Editing an antibody Fv against HypA

The target is the hydrogenase maturation factor HypA from Sporolactobacillus.

Target sequence, whose residues are named without a prefix: MHEMGLMEDAIQIVSEDAEKHGFRNIDSVTLIVGDLSNVLPDALQFAFEAIKRSGESPLLSAQTRLDLIRERGRAKCTVCEIEYEPTQYLAICPECGMPFGVLLSGETFKIESYEGS

Starting Fv, with its heavy chain (HC) and light chain (LC) each numbered sequentially: VH: DVQLQESGPSLVKPSQTLSLTCSVTGDFTFGNSLSWIRKFPGNRLEYMGYVFFDGDTEYNPSLKSRISITRDTSKNQYYLDLNSVTTEDTATYYCANYLGSYWGQGTLVTVSA VL: DIVLTQSPATLSVTPGNSVSLSCRASQSVYSHLHWYQQKSHESPRLLIKYYWYRDSGIPSRFRGRGRGTRFRLSINSVETEDFGMYFCQQTLSFPYTFGGGTKLEIK

This is the structural model for those sequences.
Amino acid sequence: MHEMGLMEDAIQIVSEDAEKHGFRNIDSVTLIVGDLSNVLPDALQFAFEAIKRSGESPLLSAQTRLDLIRERGRAKCTVCEIEYEPTQYLAICPECGMPFGVLLSGETFKIESYEGS
Amino acid sequence: DVQLQESGPSLVKPSQTLSLTCSVTGDFTFGNSLSWIRKFPGNRLEYMGYVFFDGDTEYNPSLKSRISITRDTSKNQYYLDLNSVTTEDTATYYCANYLGSYWGQGTLVTVSA
Amino acid sequence: DIVLTQSPATLSVTPGNSVSLSCRASQSVYSHLHWYQQKSHESPRLLIKYYWYRDSGIPSRFRGRGRGTRFRLSINSVETEDFGMYFCQQTLSFPYTFGGGTKLEIK
């Protein structure tokens, strides 16, 4: 599952940084999920629960939270110069109907922050 | 194509055990994890508990001493047992996948002497 | 337990108009808020998961917004099939809990 690999990678990054800073626990992880990132929020949450239950990530506990922040998709048509909210994967301009939009936001998938203790 | 169907008695006497079966056809996305939810008269929904794909369970504390959720993976069936029922357990009982995307049709269970 | 308070309890609307339903949590549930629809004699239907993400097959007239303690479900240009009950649910902390519901009815 694509989201399982993404979640494993994120937890590894957070865990390595947390250990480096002397944290004994990860209390929360916050991810940014863009409308156009092709990442499913429920798949991420399911992967996170599975990783917590595996016990292979010792800084995670049953109380560790995964939180998600939406990044809205936005685009600008290079011909009409209007800004709009694009569809899932094509930035088709609602004015001219052409796929000449430049994405301004919505492709992000990244770790926003984590909290340790 | 996923379908869930609850089955079991529609009438149970007080102090008895309510036993329901959820039969699943097809596979859920992200493995076979299943929840039981009930709806009381008056539109109040209560999350009863779940069994996760690894066999781990979590039960609502209000029901913890009375509830058991089990499964038979070879039959793709999930079971709810609720012991020592009272008239306050009268509700429509649903099974749903853990993510909540698929629900059974629901079965009304009346607890009455 | 985390209490979810939905308002209004009943919302009367003429088809074609837009509405907004409210769900307030007794403490922050962060992104862990979901919306269900339930019509008479039917099972609940998941509409929105994780405050904004529409479930597969849900029409784009349904939109979720908010985060933390205050959430809204918007229905643009209500259609006749949209009448029924709407529930929010939190899955941050077990036991997971539902709101008391908002009944959407024809004016």

All structures and outcomes here are computed predictions, and none is confirmed by experiment.

The first round combines HC F30Y with LC Y53G. HC F30, in CDR-H1, lies against target residues M1, D42, A43 and F46, while LC Y53, in CDR-L2, covers L40 and P41. Predicted affinity falls sharply. The HC tyrosine keeps most of its neighbours but loses D42, and the glycine makes no lasting contact. Uncovering the nonpolar L40 and P41 is a plausible cost, though the edits are not separated. The starting Fv remains the working design.

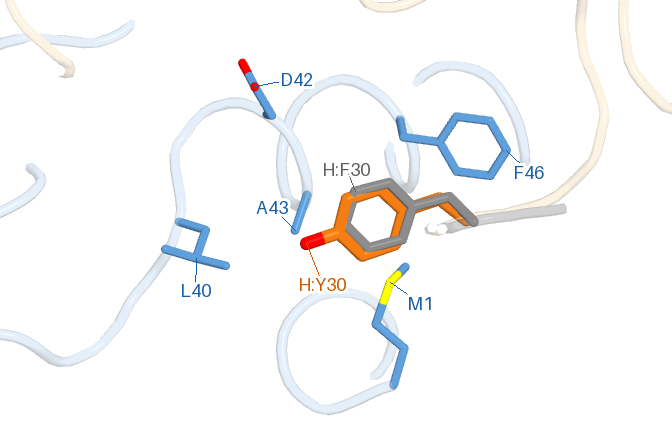
HC F30Y beside target M1, L40, D42, A43 and F46, with the old side chain gray, the new one orange and target residues blue. The close-ups each come from a single predicted structure, whose polar contacts are dashed; some don't hold up in repeat predictions, and the text doesn't count them.

Round 2 makes HC F30L alone, replacing the ring that meets M1, D42, A43 and F46. Computed binding goes down, and the edit is dropped. Leucine only grazes F46, which suggests that hydrophobic character is not enough without the reach and flat face of phenylalanine.

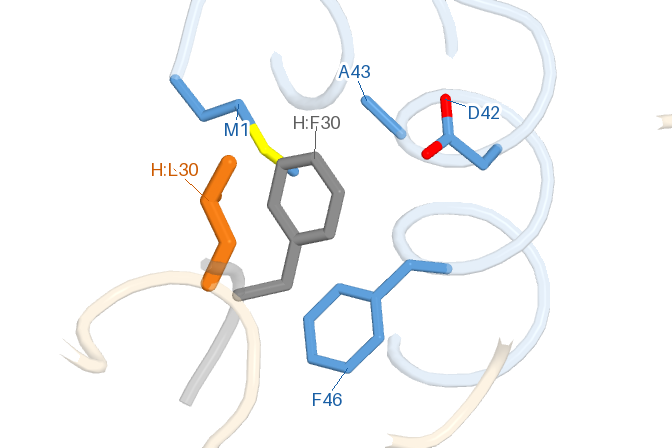
HC F30L with target M1, D42, A43 and F46.

Round 3 pairs HC G31E with LC L92N. The glycine has no regular partner on the target, and the CDR-L3 leucine rests against R65. The pair comes out ahead in the prediction, and both edits enter the working design. HC E31 now leans on F46, while LC N92 hardly reaches R65. Elsewhere, HC F30 loses D42 and A43, and LC Y30 loses its hydrogen bond to R65. Extra cover for F46 may help, but the contacts give no clear explanation, and neither edit can be credited alone.

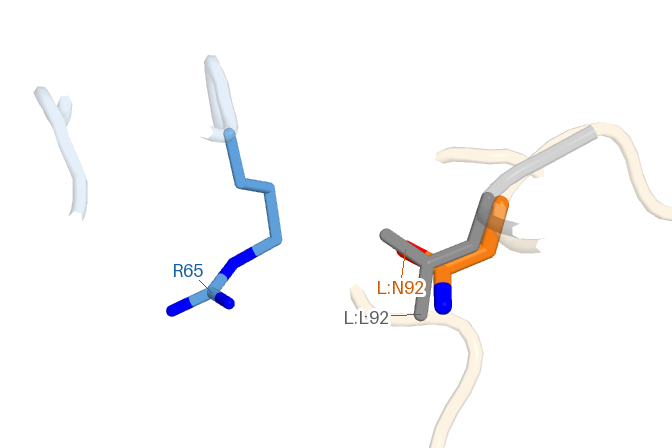
LC L92N with target R65.

Round 4 tries HC L99I and LC Y50W. In the working design, HC L99 of CDR-H3 touches D42 and F46, and LC Y50 sits against P41, D42, Q45 and L68. Predicted binding is weaker, so neither edit is kept. Isoleucine holds no stable contact, and tryptophan loses L68. HC F52 and HC F53 also come away from F46, amid other rearrangements. Leaving this aromatic target residue less covered may account for part of the loss.

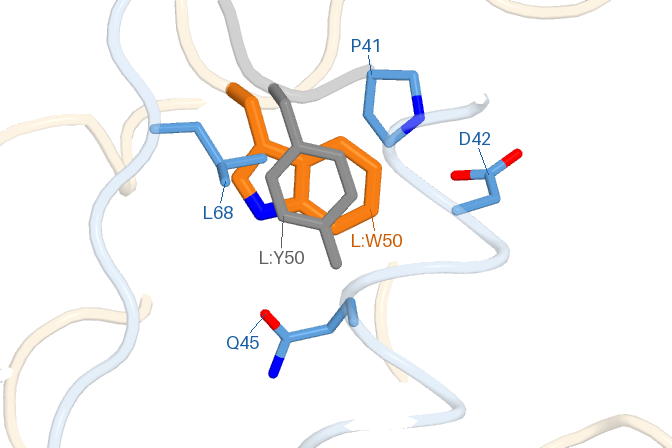
LC Y50W with target P41, D42, Q45 and L68.

In round 5, HC E31V replaces the glutamate lying against F46. The variant is expected to be a much weaker binder and is set aside. The Fv shifts on the target, valine finds no consistent partner, HC L99 leaves F46, and the salt bridge from LC R63 to E85 opens. The original glycine also lacked contacts, so the wider displacement, perhaps caused by a branched side chain in this loop, is the likelier reason.

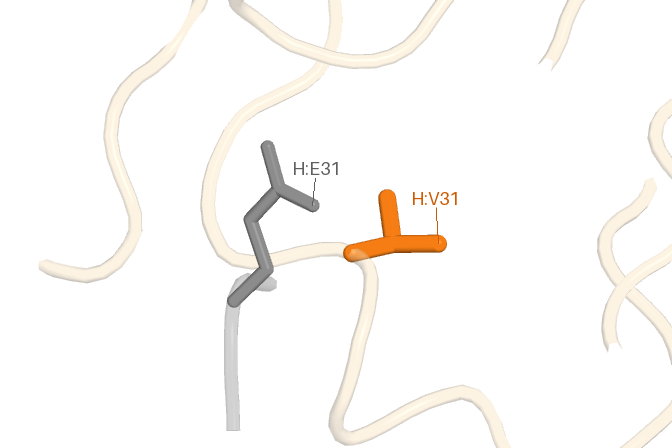
HC E31V, with the old binder laid onto the new pose and no target residue near enough to draw.

Round 6 brings together HC Y50L and LC S31R. HC Y50 hydrogen-bonds to R53. LC S31, in CDR-L1, nestles against L68 and hydrogen-bonds to D67 and the L68 backbone. Computed binding goes down steeply, and both edits are discarded. The model cannot place the Fv reliably, so new contacts cannot be read. Leucine lacks the tyrosine hydroxyl, and arginine may be too large for the serine's place beside the target strand.

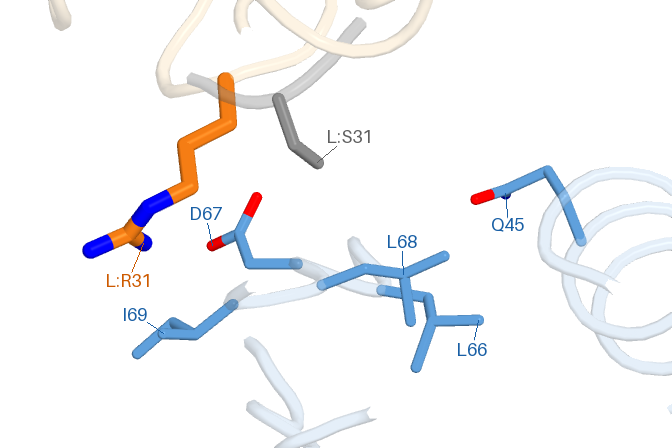
LC S31R with target Q45, L66, D67, L68 and I69.

Round 7 makes HC L99F, at the leucine touching D42 and F46. Predicted affinity rises, and the edit joins the working design. Phenylalanine keeps both neighbours and adds Q45, so its broad ring probably fills the space along this target helix more fully. In CDR-H2, HC D54 gains a salt bridge to R53, while HC Y50 gives up its hydrogen bond to R53 and HC F52 leaves F46.

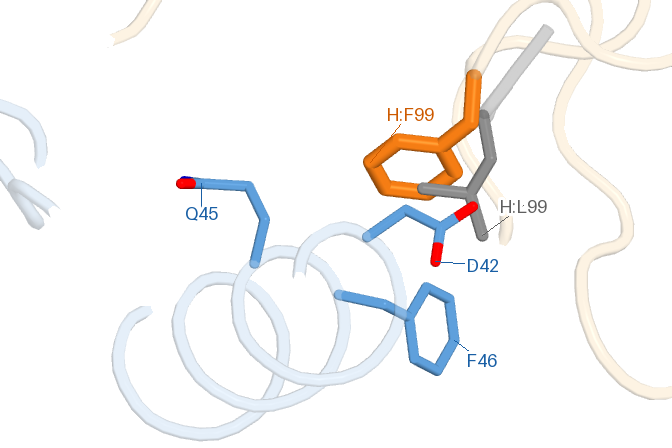
HC L99F with target D42, Q45 and F46.

The edits of round 8 are HC F52E and LC Y50I. HC F52 lies along E49 and R53, and LC Y50 meets P41, D42, Q45 and L68. This variant comes out far behind in the prediction and is not kept. No dependable binding position emerges. Glutamate might pair with R53 but could also be repelled by E49, and each edit removes an interface ring, so either could be responsible.

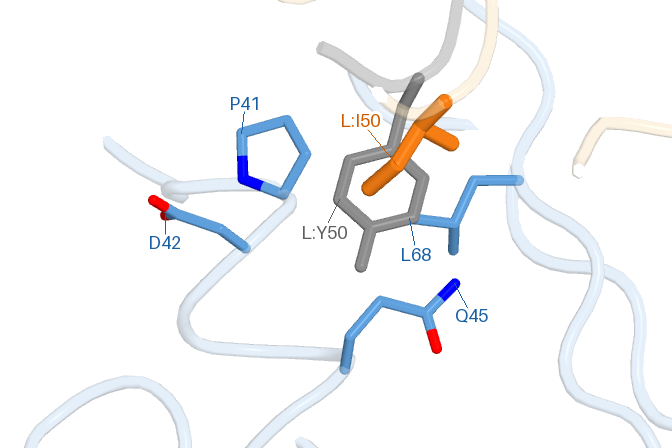
LC Y50I with target P41, D42, Q45 and L68.

Round 9 tests LC Y53W, enlarging the ring over L40 and P41. Predicted binding is weaker, and tyrosine stays. Tryptophan touches the same residues, while HC F99 loses D42 and HC F30 gains F46. The larger ring finds no new partner and may nudge the Fv, but the contacts do not settle the cause.

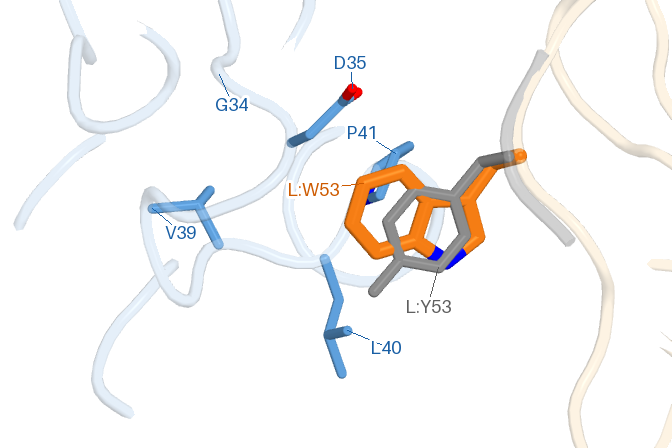
LC Y53W with target G34, D35, V39, L40 and P41.

Round 10 turns to the framework with LC K49H. The lysine lies against D42 and forms a salt bridge with it. Predicted affinity falls, and the edit is left out. Histidine still touches D42, but the bridge is gone, and a new contact between HC F30 and F46 does not compensate. Shorter and mostly uncharged at neutral pH, histidine is probably a poorer partner for the carboxylate.

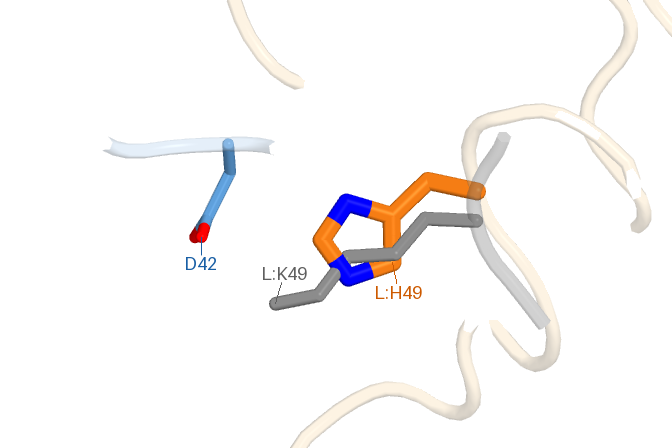
LC K49H with target D42.

Round 11 combines HC E31F and LC H32Q. By now HC E31 only brushes F46, while LC H32 hydrogen-bonds to the backbone of L66. The pair comes out behind in the prediction, leaving the working design unchanged. Yet phenylalanine meets M1 and F46, and glutamine keeps the L66 bond and adds one to Q45. Among other shifts, HC F30 loses M1 and HC D54 loses its bridge to R53. The local gains may come at the expense of neighbours, though the cause remains unclear.

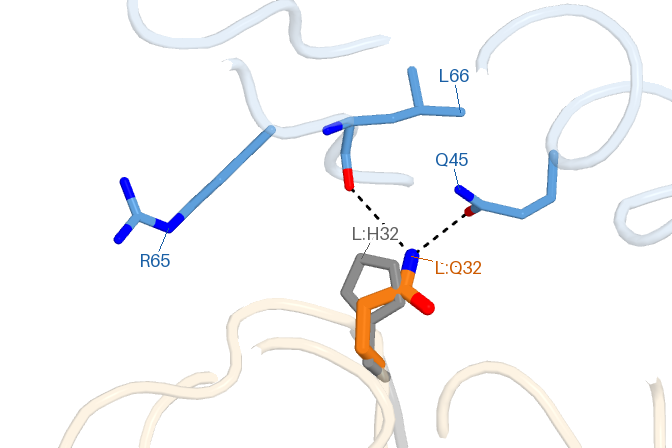
LC H32Q with target Q45, R65 and L66.

Round 12 changes only the histidine bonded to the L66 backbone, through LC H32V. Computed binding drops substantially, so histidine is retained. Valine scarcely contacts L66, and its side chain cannot hydrogen-bond, probably leaving a polar backbone group unpaired. The HC D54 bridge to R53 also goes, although HC Y50 and LC Y30 regain their bonds to R53 and R65, respectively.

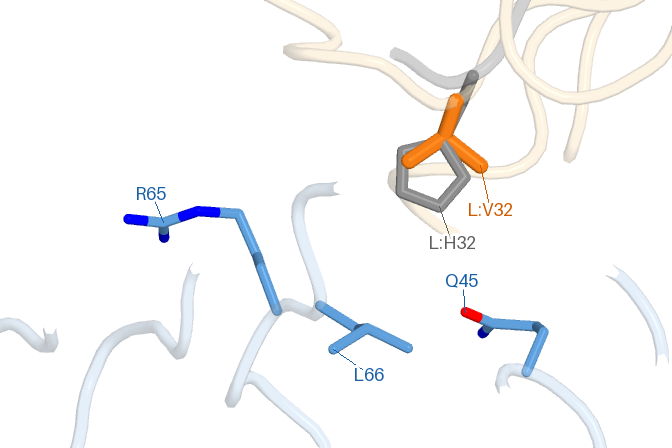
LC H32V with target Q45, R65 and L66.

Round 13 makes LC Y53M, at the tyrosine spanning L40 and P41. The result is expected to be a far weaker binder and is not carried forward. Methionine keeps P41 but loses L40. Taken with the glycine and tryptophan variants, this suggests that the patch suits a flat ring of about tyrosine's size.

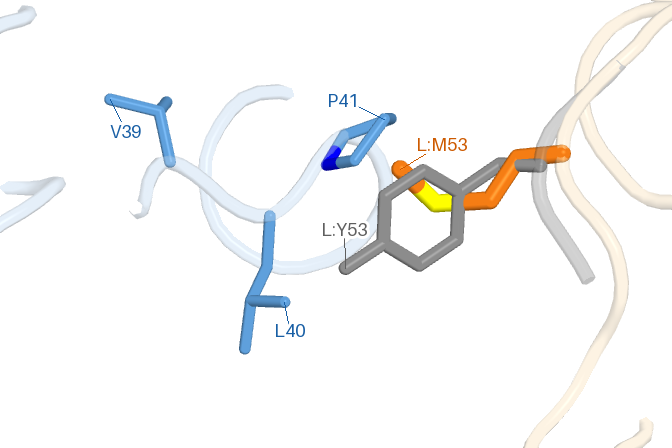
LC Y53M with target V39, L40 and P41.

In round 14, LC Y50V replaces the ring that touches P41, D42, Q45 and L68. Predicted affinity falls a long way, and the edit is dropped. Valine retains the nonpolar P41 and L68 but misses D42 and Q45. Tyrosine seems to have the shape needed to span helix and strand, since even tryptophan, in round 4, loses the strand contact.

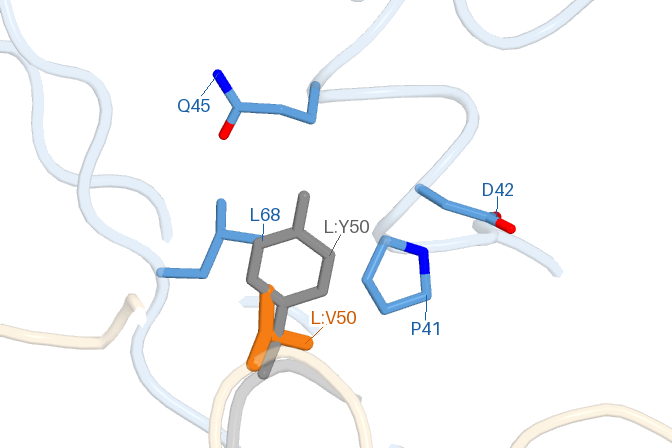
LC Y50V with target P41, D42, Q45 and L68.

Round 15 pairs HC F30I with LC H32N. HC F30 now rests on M1, and LC H32 bonds to the L66 backbone. Predicted binding is weaker, and neither edit is adopted. Isoleucine leaves M1 and only skims F46, much like leucine earlier. Asparagine preserves the backbone bond, and at R53 the HC D54 bridge gives way to a hydrogen bond from HC Y50. Losing the HC ring is a plausible cause, but the asparagine may contribute.

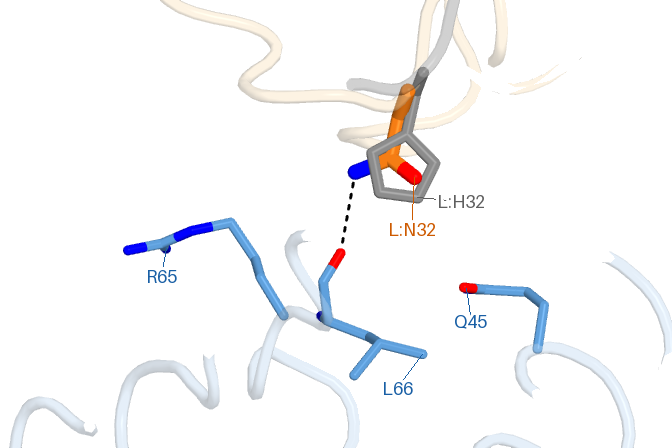
LC H32N with target Q45, R65 and L66.

Round 16 introduces HC S101Y and LC Y30W. The serine makes no persistent target contact, while LC Y30 lies over R65 and D67. Computed binding goes down, and both edits are set aside. Tryptophan keeps those neighbours and adds S28. HC Y101 touches and hydrogen-bonds to D42, LC Y50 also bonds to it, and CDR-H1 gains contact with F46. LC K49, however, no longer lies snugly against D42. Crowding there is possible, but the mostly added contacts do not explain the result.

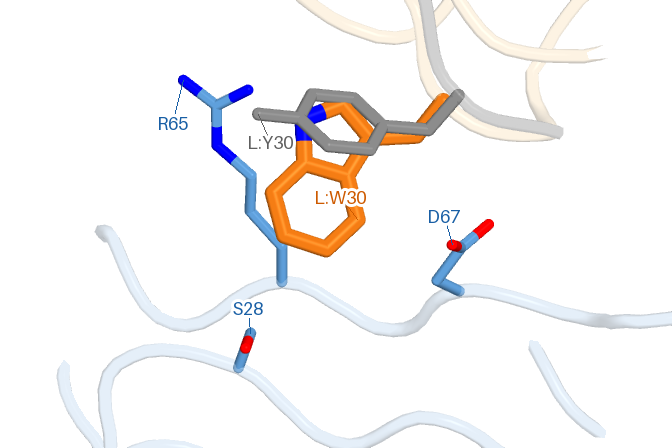
LC Y30W with target S28, R65 and D67.

Round 17 makes HC F52R, replacing the ring alongside E49 and R53. The variant comes out far behind in the prediction, so phenylalanine stays. Arginine lies against R53, bringing like charges together, and loses E49. HC F53 leaves F46 and A50, and HC F30 leaves M1. Repulsion and the loss of the ring probably loosen this side of the interface.

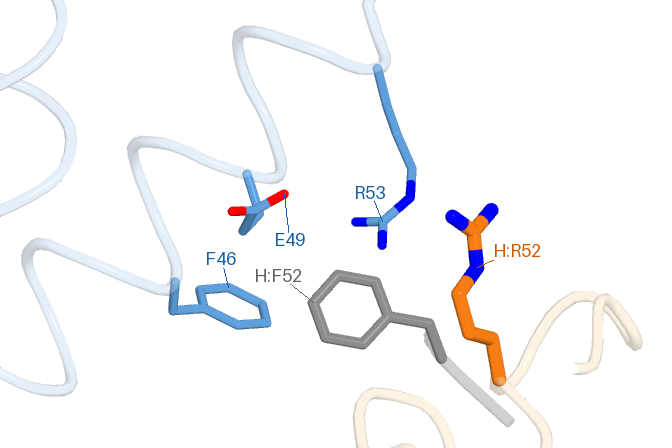
HC F52R with target F46, E49 and R53.

Round 18 combines LC S31P and LC Y50W. The serine touches L68 and hydrogen-bonds to its backbone, and the tyrosine contacts P41, D42, Q45 and L68. Predicted binding is much weaker, and neither edit is kept. The placement of the Fv is too uncertain to assign contacts. Proline removes the hydroxyl and backbone NH and restricts the loop, which may disrupt pairing with the strand, although tryptophan could share the blame.

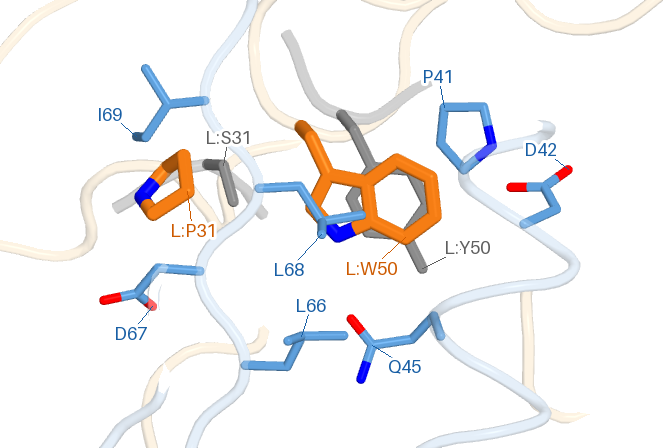
LC Y50W and LC S31P with target P41, D42, Q45, L66, D67, L68 and I69.

The best design overall is the working design from round 7, carrying HC G31E, HC L99F and LC L92N. Its interface is modelled with confidence, and it is expected to be a much stronger binder than the starting Fv.

Final sequence: VH: DVQLQESGPSLVKPSQTLSLTCSVTGDFTFENSLSWIRKFPGNRLEYMGYVFFDGDTEYNPSLKSRISITRDTSKNQYYLDLNSVTTEDTATYYCANYFGSYWGQGTLVTVSA VL: DIVLTQSPATLSVTPGNSVSLSCRASQSVYSHLHWYQQKSHESPRLLIKYYWYRDSGIPSRFRGRGRGTRFRLSINSVETEDFGMYFCQQTNSFPYTFGGGTKLEIK

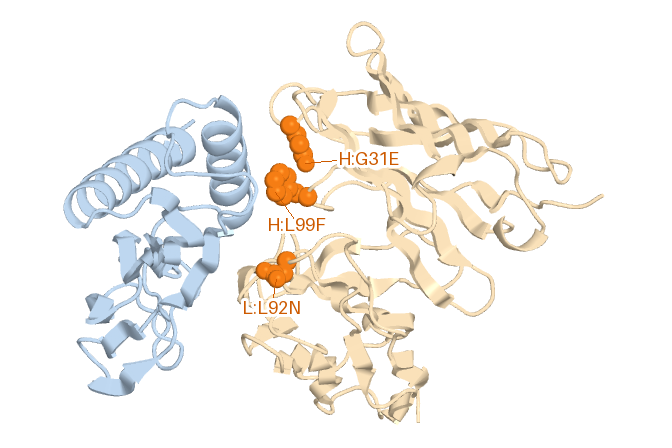
The final complex, with the target pale blue, the binder pale orange and side chains that differ from the start as orange spheres.

Against HypA, the predictions favor well-fitted aromatic rings over the helix from P41 to R53 and its surroundings. They prefer phenylalanine at HC 99 for D42, Q45 and F46, at HC 52 for E49 and R53, and at HC 30 near M1. Tyrosine suits LC 50, between helix and strand, and LC 53, over L40 and P41. Among polar groups, they favor lysine at LC 49 opposite D42, with histidine at LC 32 and a small serine at LC 31 bonding to the backbones of L66 and L68.

The modelled interface also rests on residues never edited here. HC F53 covers F46 and A50, HC D54 and HC D56 pair with R53, and LC R63 pairs with E85. LC Y51 and LC W52 lie against R70, and LC R67 bonds to the L68 backbone.

The predictions argue against swapping the tested rings for aliphatic side chains, enlarging the interface tyrosines to tryptophan, placing positive charge beside R53, putting valine at HC 31, or removing hydrogen-bonding groups along the target strand. They favor a side chain that fills available space while preserving the charge pairs and backbone bonds around it, since added contacts alone do not ensure stronger computed binding.